# Mutating a Minibinder Against a Ribonuclease H-like Protein

The target is a 14.7 kDa ribonuclease H-like protein from the Bacteria candidate phyla.

Target sequence: MRFKILEVFTDGGARGNPGPAAIGVFVMGDSKELEKKAMCIGEATNNVAEYSAFLESIKLIKDFECGKIVFKLDSELVVRQINGQYKVKNEKIRPLFAQVVENLSMINVPYEVVHIRREENKVADSLVNQALDQGLNS

Starting binder sequence: MSREEKIRVLRQILAQAKDPDIRLVISMSVHYVANGGELDAILAKHPKKLGDRVLRMFKEQAGRQ

Predicted complex (target, then binder):
Amino acid sequence: MRFKILEVFTDGGARGNPGPAAIGVFVMGDSKELEKKAMCIGEATNNVAEYSAFLESIKLIKDFECGKIVFKLDSELVVRQINGQYKVKNEKIRPLFAQVVENLSMINVPYEVVHIRREENKVADSLVNQALDQGLNS
Amino acid sequence: MSREEKIRVLRQILAQAKDPDIRLVISMSVHYVANGGELDAILAKHPKKLGDRVLRMFKEQAGRQ
């Protein structure tokens, strides 16, 4: 099945900084829900979780055929670093950054990486909280 | 040279590169060009030795097209 546009929402967060962390990925294709993924990633900072969510989303979209991809992140820092506006100096972030840009380089269709407001990212945020709640309760 | 041709050449040199620092510069270049950026602009944001190395690789590969 081929979609005109995939919209890919990501969020990552930790309870503590660092603390128990999780990611959420929400994929829409032509305004229809295609995929929701929620996953704990162990102990991490909020920024590590944000990068981990984005990386997972780039891997996940390989399962879909589409004409264009719009990645939507509520972390302005991650978006600015990906666009080459800020250097990545943190030793824990640098390997994630490298993985992200390498995976982005393999995308064969037009794509954008855009910053969105937190209020526009409620589904991905809910997935993060679901993963953290399940991990804390199990 | 079209954006698509630049991306194709960048991917070819990425496949040949083994140095992690060089691979990172090439990968960033693919991303930047794919989003409408100029190759020389993104190469200039890296240490001169790395940017110059990638530019040389790019020109050599492009000449084989």

All structures and binding outcomes here come from computation, not measurement.

1. The starting binder, the first reference, receives glutamine in place of Asn35, a second-helix residue that only grazes target Tyr111 and Glu112. With this mutation, the binder is predicted to grip the target better. Gln35 lies against Tyr111 and hydrogen-bonds to its backbone, probably because one extra methylene brings the amide within reach. This design becomes the reference.

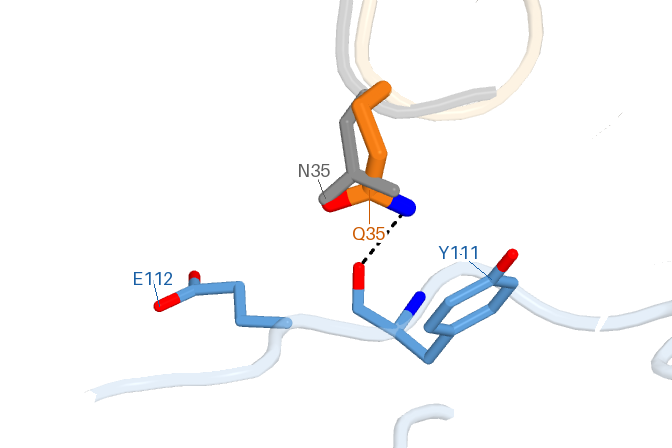
Glutamine (orange) in place of binder Asn35 (gray), with target Tyr111 and Glu112 (blue). Throughout, dashed lines are the polar contacts of just the one model drawn; the discussion ignores those that don't recur across predictions.

2. Threonine goes in place of Ser27, which rests on target Val101 from the second helix. The mutation is predicted to impair binding. Thr27 touches target Glu102 and Ser105 as well as Val101, but its branched side chain may crowd the meeting helices. Ser27 stays.

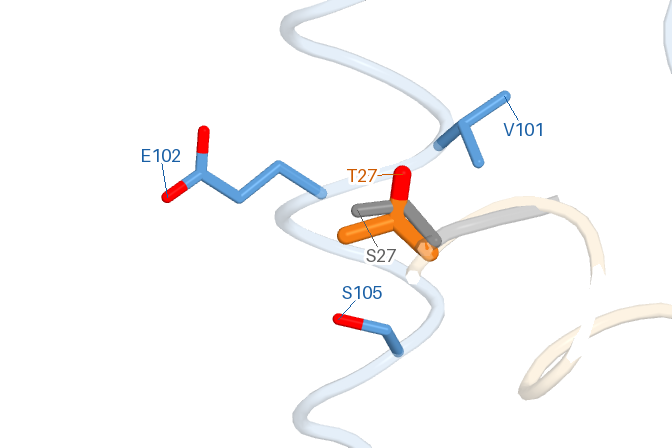
Threonine in place of binder Ser27, with target Val101, Glu102 and Ser105.

3. The second helix takes serine in place of Asp21, aspartate in place of Leu24 and tyrosine in place of Ala34. Asp21 has no lasting target contact, Leu24 packs against target Phe97 and Ala98, and Ala34 brushes target Tyr111. The modeled complex is greatly destabilized. No reliable binding arrangement emerges, so the new contacts are unknown. A charge on a hydrophobic patch or a bulky ring at position 34 could be responsible, and the reference is kept.

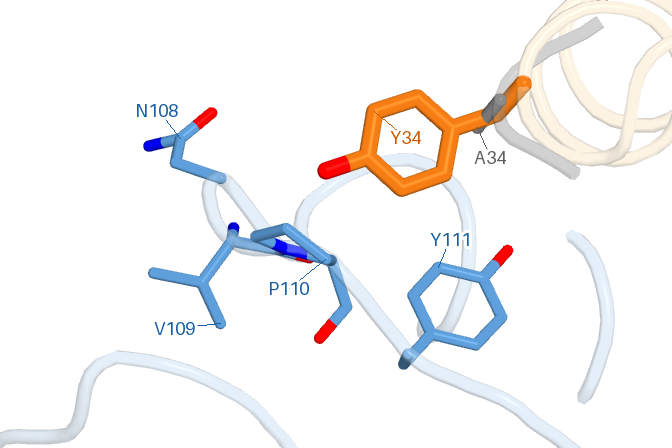
Tyrosine in place of binder Ala34, with target Asn108, Val109, Pro110 and Tyr111.

4. The first helix receives lysine in place of Arg11, which hydrogen-bonds to target Asn108 and the backbone of target Ser105 and Ile107. The model estimates that binding is essentially unchanged. Lys11 bonds to the same partners, suggesting that another long hydrogen-bond donor can serve here. The reference retains arginine.

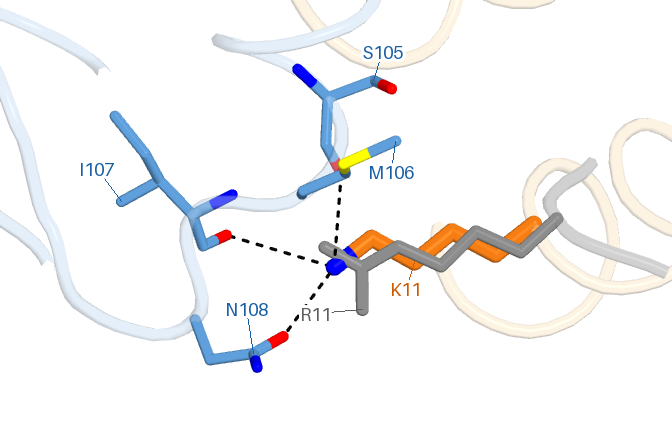
Lysine in place of binder Arg11, with target Ser105, Met106, Ile107 and Asn108.

5. Tyrosine goes in place of Arg23, a second-helix residue that forms a salt bridge with target Glu102. With this mutation, the binder's predicted grip is weaker. Tyr23 leans on Glu102 and hydrogen-bonds to it, while binder Leu24 loses touch with target Phe97. A neutral hydroxyl is probably a poor substitute for the charge pair. Arg23 stays.

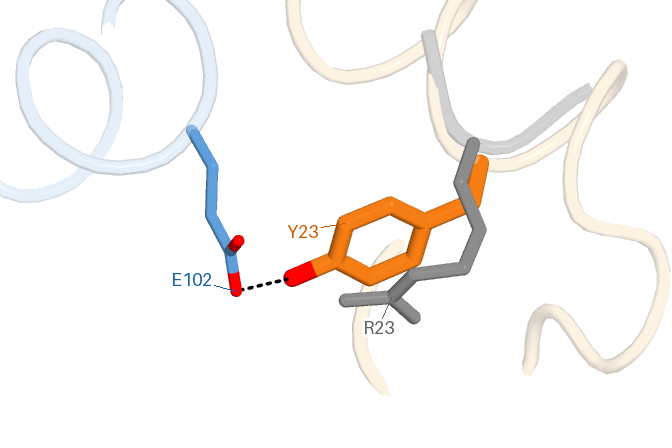
Tyrosine in place of binder Arg23, with target Glu102.

6. This design has lysine in place of Arg11, isoleucine in place of Val30 and asparagine in place of Gln35. Arg11 bonds to target Ser105, Ile107 and Asn108, second-helix Val30 rests on Ser105, and Gln35 holds target Tyr111. Together the mutations impair predicted binding. Lys11 bonds only to Asn108, Ile30 still meets Ser105, and Asn35 hardly reaches Tyr111, although binder His31 gains a hydrogen bond to target Asn83. Undoing the gain of design 1 is a likely cause, and the lost backbone bonds at position 11 may add to it. The reference stands.

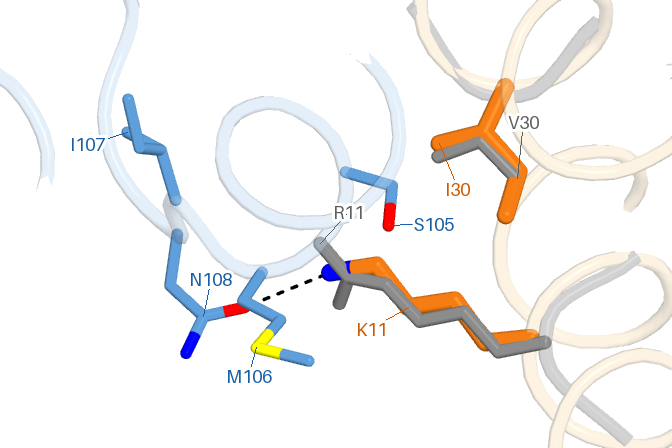
Lysine in place of binder Arg11 and isoleucine in place of Val30, with target Ser105, Met106, Ile107 and Asn108.

7. Histidine goes in place of Leu24, the binder's contact with target Phe97 and Ala98. The modeled complex is destabilized. His24 keeps both neighbors and adds target Val101, but a flat, polar ring probably suits this nonpolar surface less well than leucine does. Leu24 stays.

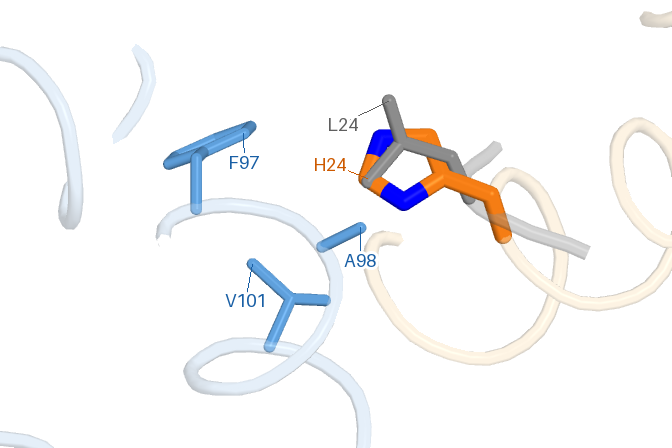
Histidine in place of binder Leu24, with target Phe97, Ala98 and Val101.

8. The third helix takes leucine in place of Lys45, which hydrogen-bonds to the backbone of Gly84 in a target loop. The model estimates that this diminishes binding. Leu45 merely skims target Lys87, and its inability to donate a side-chain hydrogen bond likely explains the loss. Lys45 stays.

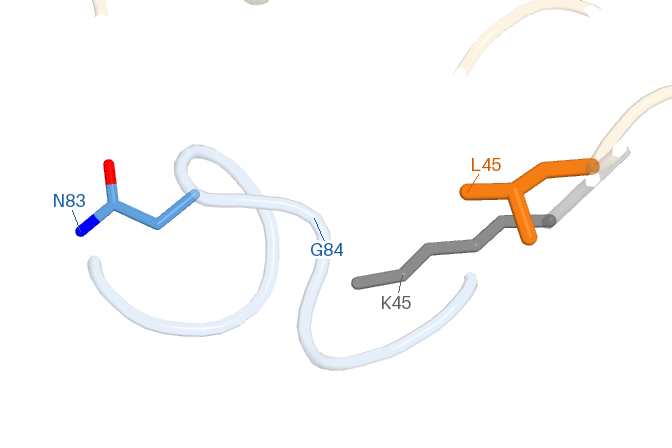
Leucine in place of binder Lys45, with target Asn83 and Gly84.

9. Asparagine goes in place of Ser27, and methionine in place of both His31 and Gln35. Ser27 touches target Val101 and Gln35 bonds to target Tyr111. His31, also in the second helix, nestles against target Ile82, Leu104 and Tyr111, hydrogen-bonding to Tyr111 and the Ile82 backbone. With these mutations, the binder is predicted to grip far worse. Asn27 spreads onto target Glu102 and Ser105, bonding to the latter, and binder Leu24 reaches Val101. Met31 packs against Val101 and Leu104, and Met35 against Tyr111, but the hydrogen bonds from both positions are gone. That loss plausibly outweighs the new contacts, though no mutation is isolated. The reference is kept.

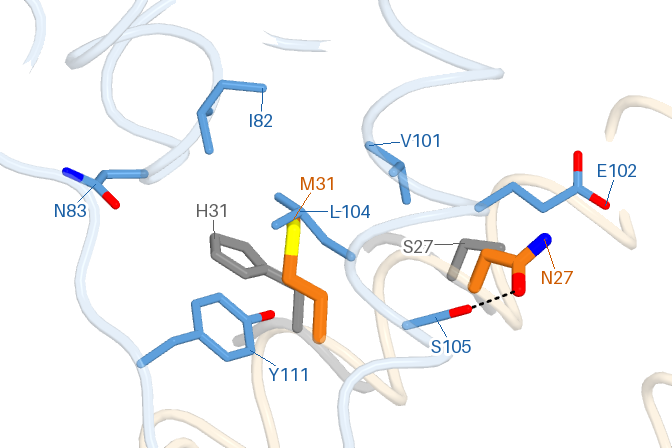
Methionine in place of binder His31 and asparagine in place of Ser27, with target Ile82, Asn83, Val101, Glu102, Leu104, Ser105 and Tyr111.

10. This design has proline in place of Arg23, isoleucine in place of Val30 and tyrosine in place of His31. The old residues meet target Glu102, Ser105 and the Ile82, Leu104 and Tyr111 cluster, respectively. The combination severely impairs predicted binding. The model cannot place the binder with confidence. Proline removes the salt bridge and may distort the helix, while tyrosine may be too large for the histidine's site. None is carried forward.

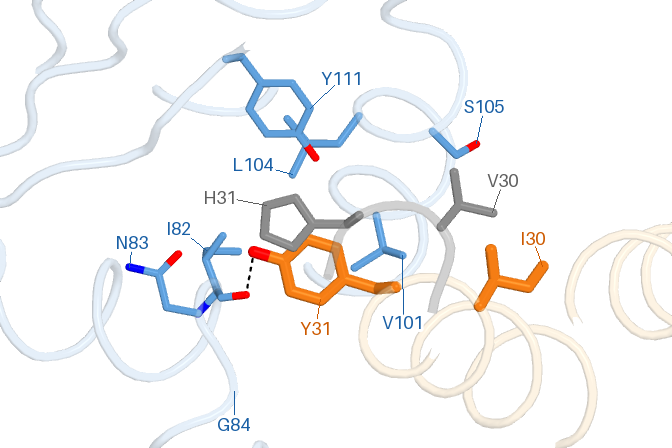
Tyrosine in place of binder His31 and isoleucine in place of Val30, with target Ile82, Asn83, Gly84, Val101, Leu104, Ser105 and Tyr111.

11. Leucine goes in place of Arg11, valine in place of Met28 and asparagine in place of Lys45. Arg11 bonds to target Ser105, Ile107 and Asn108, second-helix Met28 covers target Phe97 and Val101, and Lys45 bonds to target Gly84. The modeled complex is strongly destabilized. Its geometry is too uncertain to assign contacts. Leucine cannot make arginine's side-chain bonds, and the shorter residues at 28 and 45 may fall short of their partners. The reference stands.

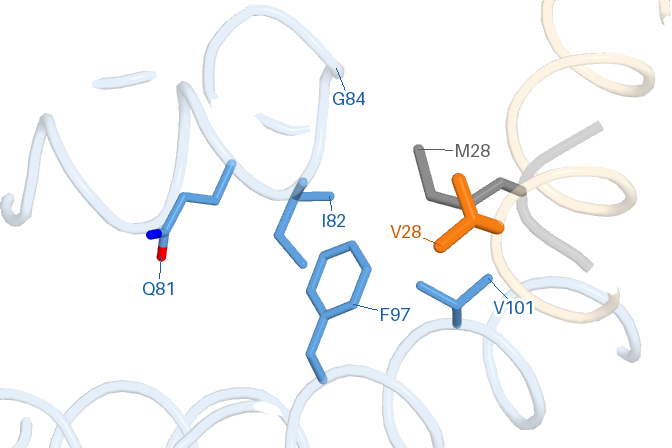
Valine in place of binder Met28, with target Gln81, Ile82, Gly84, Phe97 and Val101.

12. Isoleucine alone goes in place of Arg11, the partner of target Ser105, Ile107 and Asn108. The model estimates that binding diminishes sharply. No dependable complex is found. This single change suggests that the exposed backbone where the target helix gives way to a loop needs a hydrogen-bonding partner, which isoleucine cannot be. Arg11 stays.

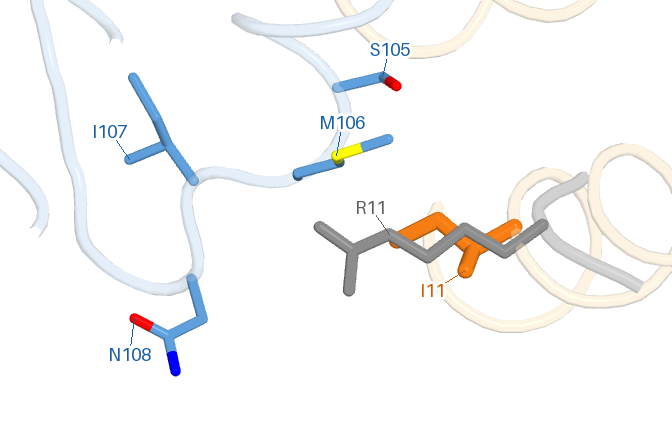
Isoleucine in place of binder Arg11, with target Ser105, Met106, Ile107 and Asn108.

13. This design has alanine in place of Arg11, phenylalanine in place of Leu24 and arginine in place of Lys45. The old residues engage, in turn, target Ser105, Ile107 and Asn108, target Phe97 and Ala98, and target Gly84. With these mutations, the expected grip is much weaker. The binder's position is again unresolved. Losing the donor at position 11 could suffice, as design 12 suggests, so little is learned about the other two. The reference is kept.

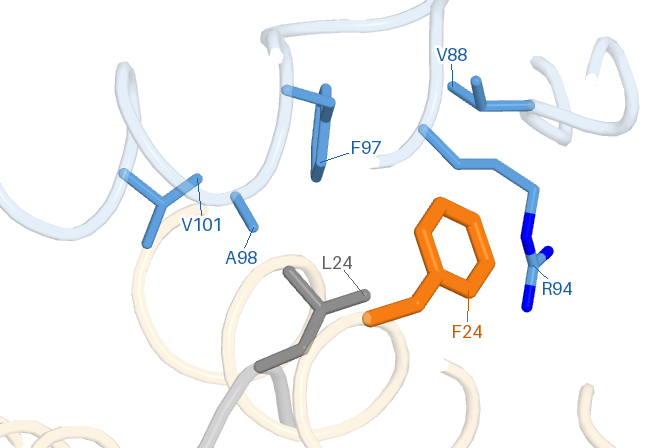
Phenylalanine in place of binder Leu24, with target Val88, Arg94, Phe97, Ala98 and Val101.

14. Isoleucine goes in place of both Leu14 and Val30, and phenylalanine in place of Leu24. First-helix Leu14 grazes target Ser105, Val30 rests on it, and Leu24 meets target Phe97 and Ala98. The mutations are predicted to impair binding. Ile14 makes no persistent contact, while Phe24 and Ile30 keep their predecessors' partners. The contacts do not clearly explain the decline, though a ring at position 24 also fares poorly in design 7. The reference stands.

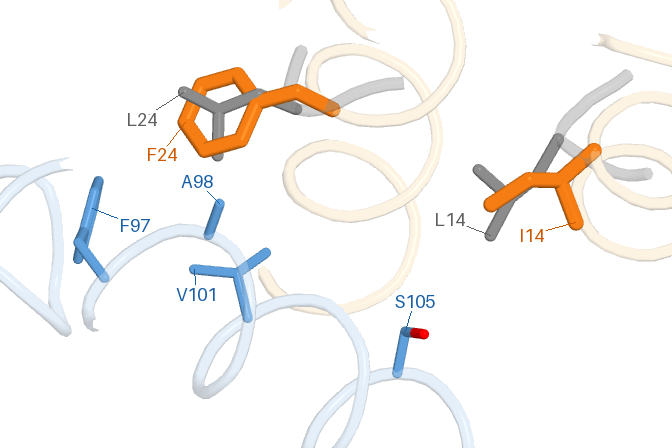
Phenylalanine in place of binder Leu24 and isoleucine in place of Leu14, with target Phe97, Ala98, Val101 and Ser105.

15. Glutamine goes in place of Arg11, isoleucine in place of Val30 and phenylalanine in place of His46. Arg11 bonds to target Ser105, Ile107 and Asn108, Val30 touches Ser105, and His46, in a binder loop, has no regular target contact. The modeled complex is stabilized. Gln11 bonds to Asn108 and the Ser105 backbone but not to Ile107, Ile30 packs against Ser105, and Phe46 stays off the interface. A neutral donor apparently serves at position 11, but the contacts do not explain the gain, and no one mutation can be credited. All three enter the new reference.

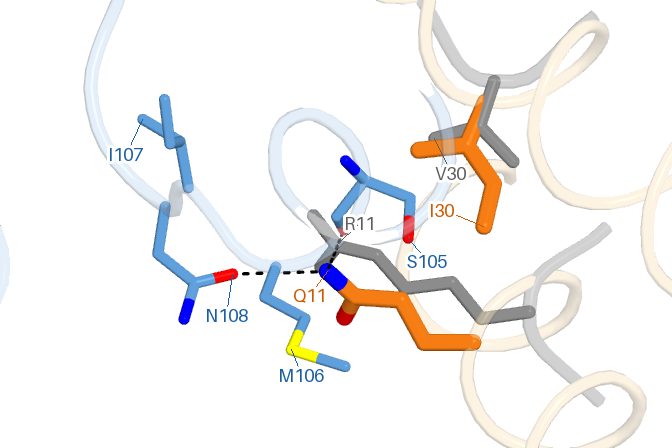
Glutamine in place of binder Arg11 and isoleucine in place of Val30, with target Ser105, Met106, Ile107 and Asn108.

16. The first helix takes lysine in place of Arg3, which makes no sustained target contact. The model estimates that binding hardly changes. Lys3 is likewise away from the target, so a swap that preserves charge probably has little to disturb. Arg3 stays.

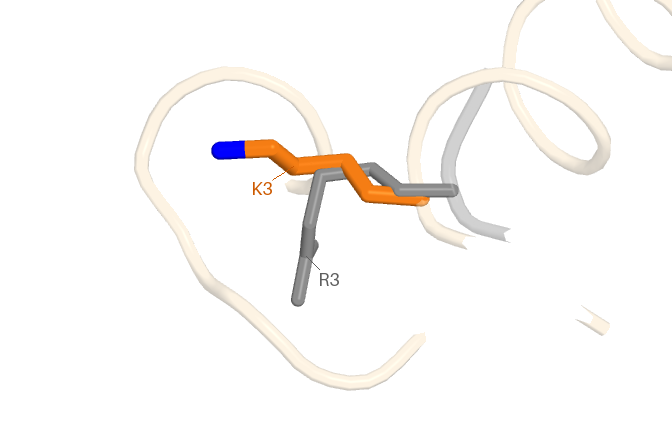
Lysine in place of binder Arg3, with no target residue near enough to be drawn.

The best overall is design 15, which carries Gln11, Ile30, Gln35 and Phe46 and is predicted to bind far better than the starting binder.

Final binder sequence: MSREEKIRVLQQILAQAKDPDIRLVISMSIHYVAQGGELDAILAKFPKKLGDRVLRMFKEQAGRQ

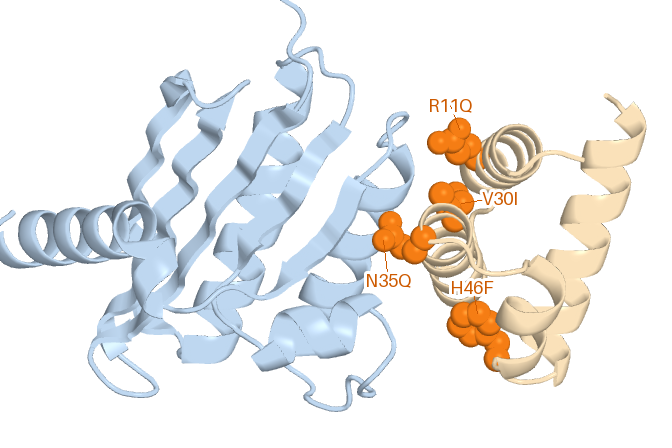
The whole final complex, with the target pale blue, the binder pale orange and the side chains that differ from the start as orange spheres.

In this confidently modeled complex, the binder's second helix carries most of the interface. Along it, the predictions favor a positive charge at position 23 for target Glu102, leucine at 24 by target Ala98, a small serine at 27 against target Val101, and glutamine at 35 to reach the backbone of target Tyr111. His31 combines packing with hydrogen bonds to target Ile82 and Tyr111, and Met28 covers target Phe97 and Val101; both look worth keeping, although they are changed only alongside other residues. Ile30 on target Ser105, Tyr32 on target Gly84 and Ala34 on Tyr111 complete the surface.

Beyond that helix, the predictions favor a long hydrogen-bond donor at position 11 (arginine, lysine or glutamine) for target Ser105 and Asn108. They also prefer lysine to leucine at 45, although its bond to Gly84 is not among the final contacts. They disfavor nonpolar residues at 11, loss of the charge at 23, rings at 24, added bulk at 27, and trading hydrogen bonds for packing alone.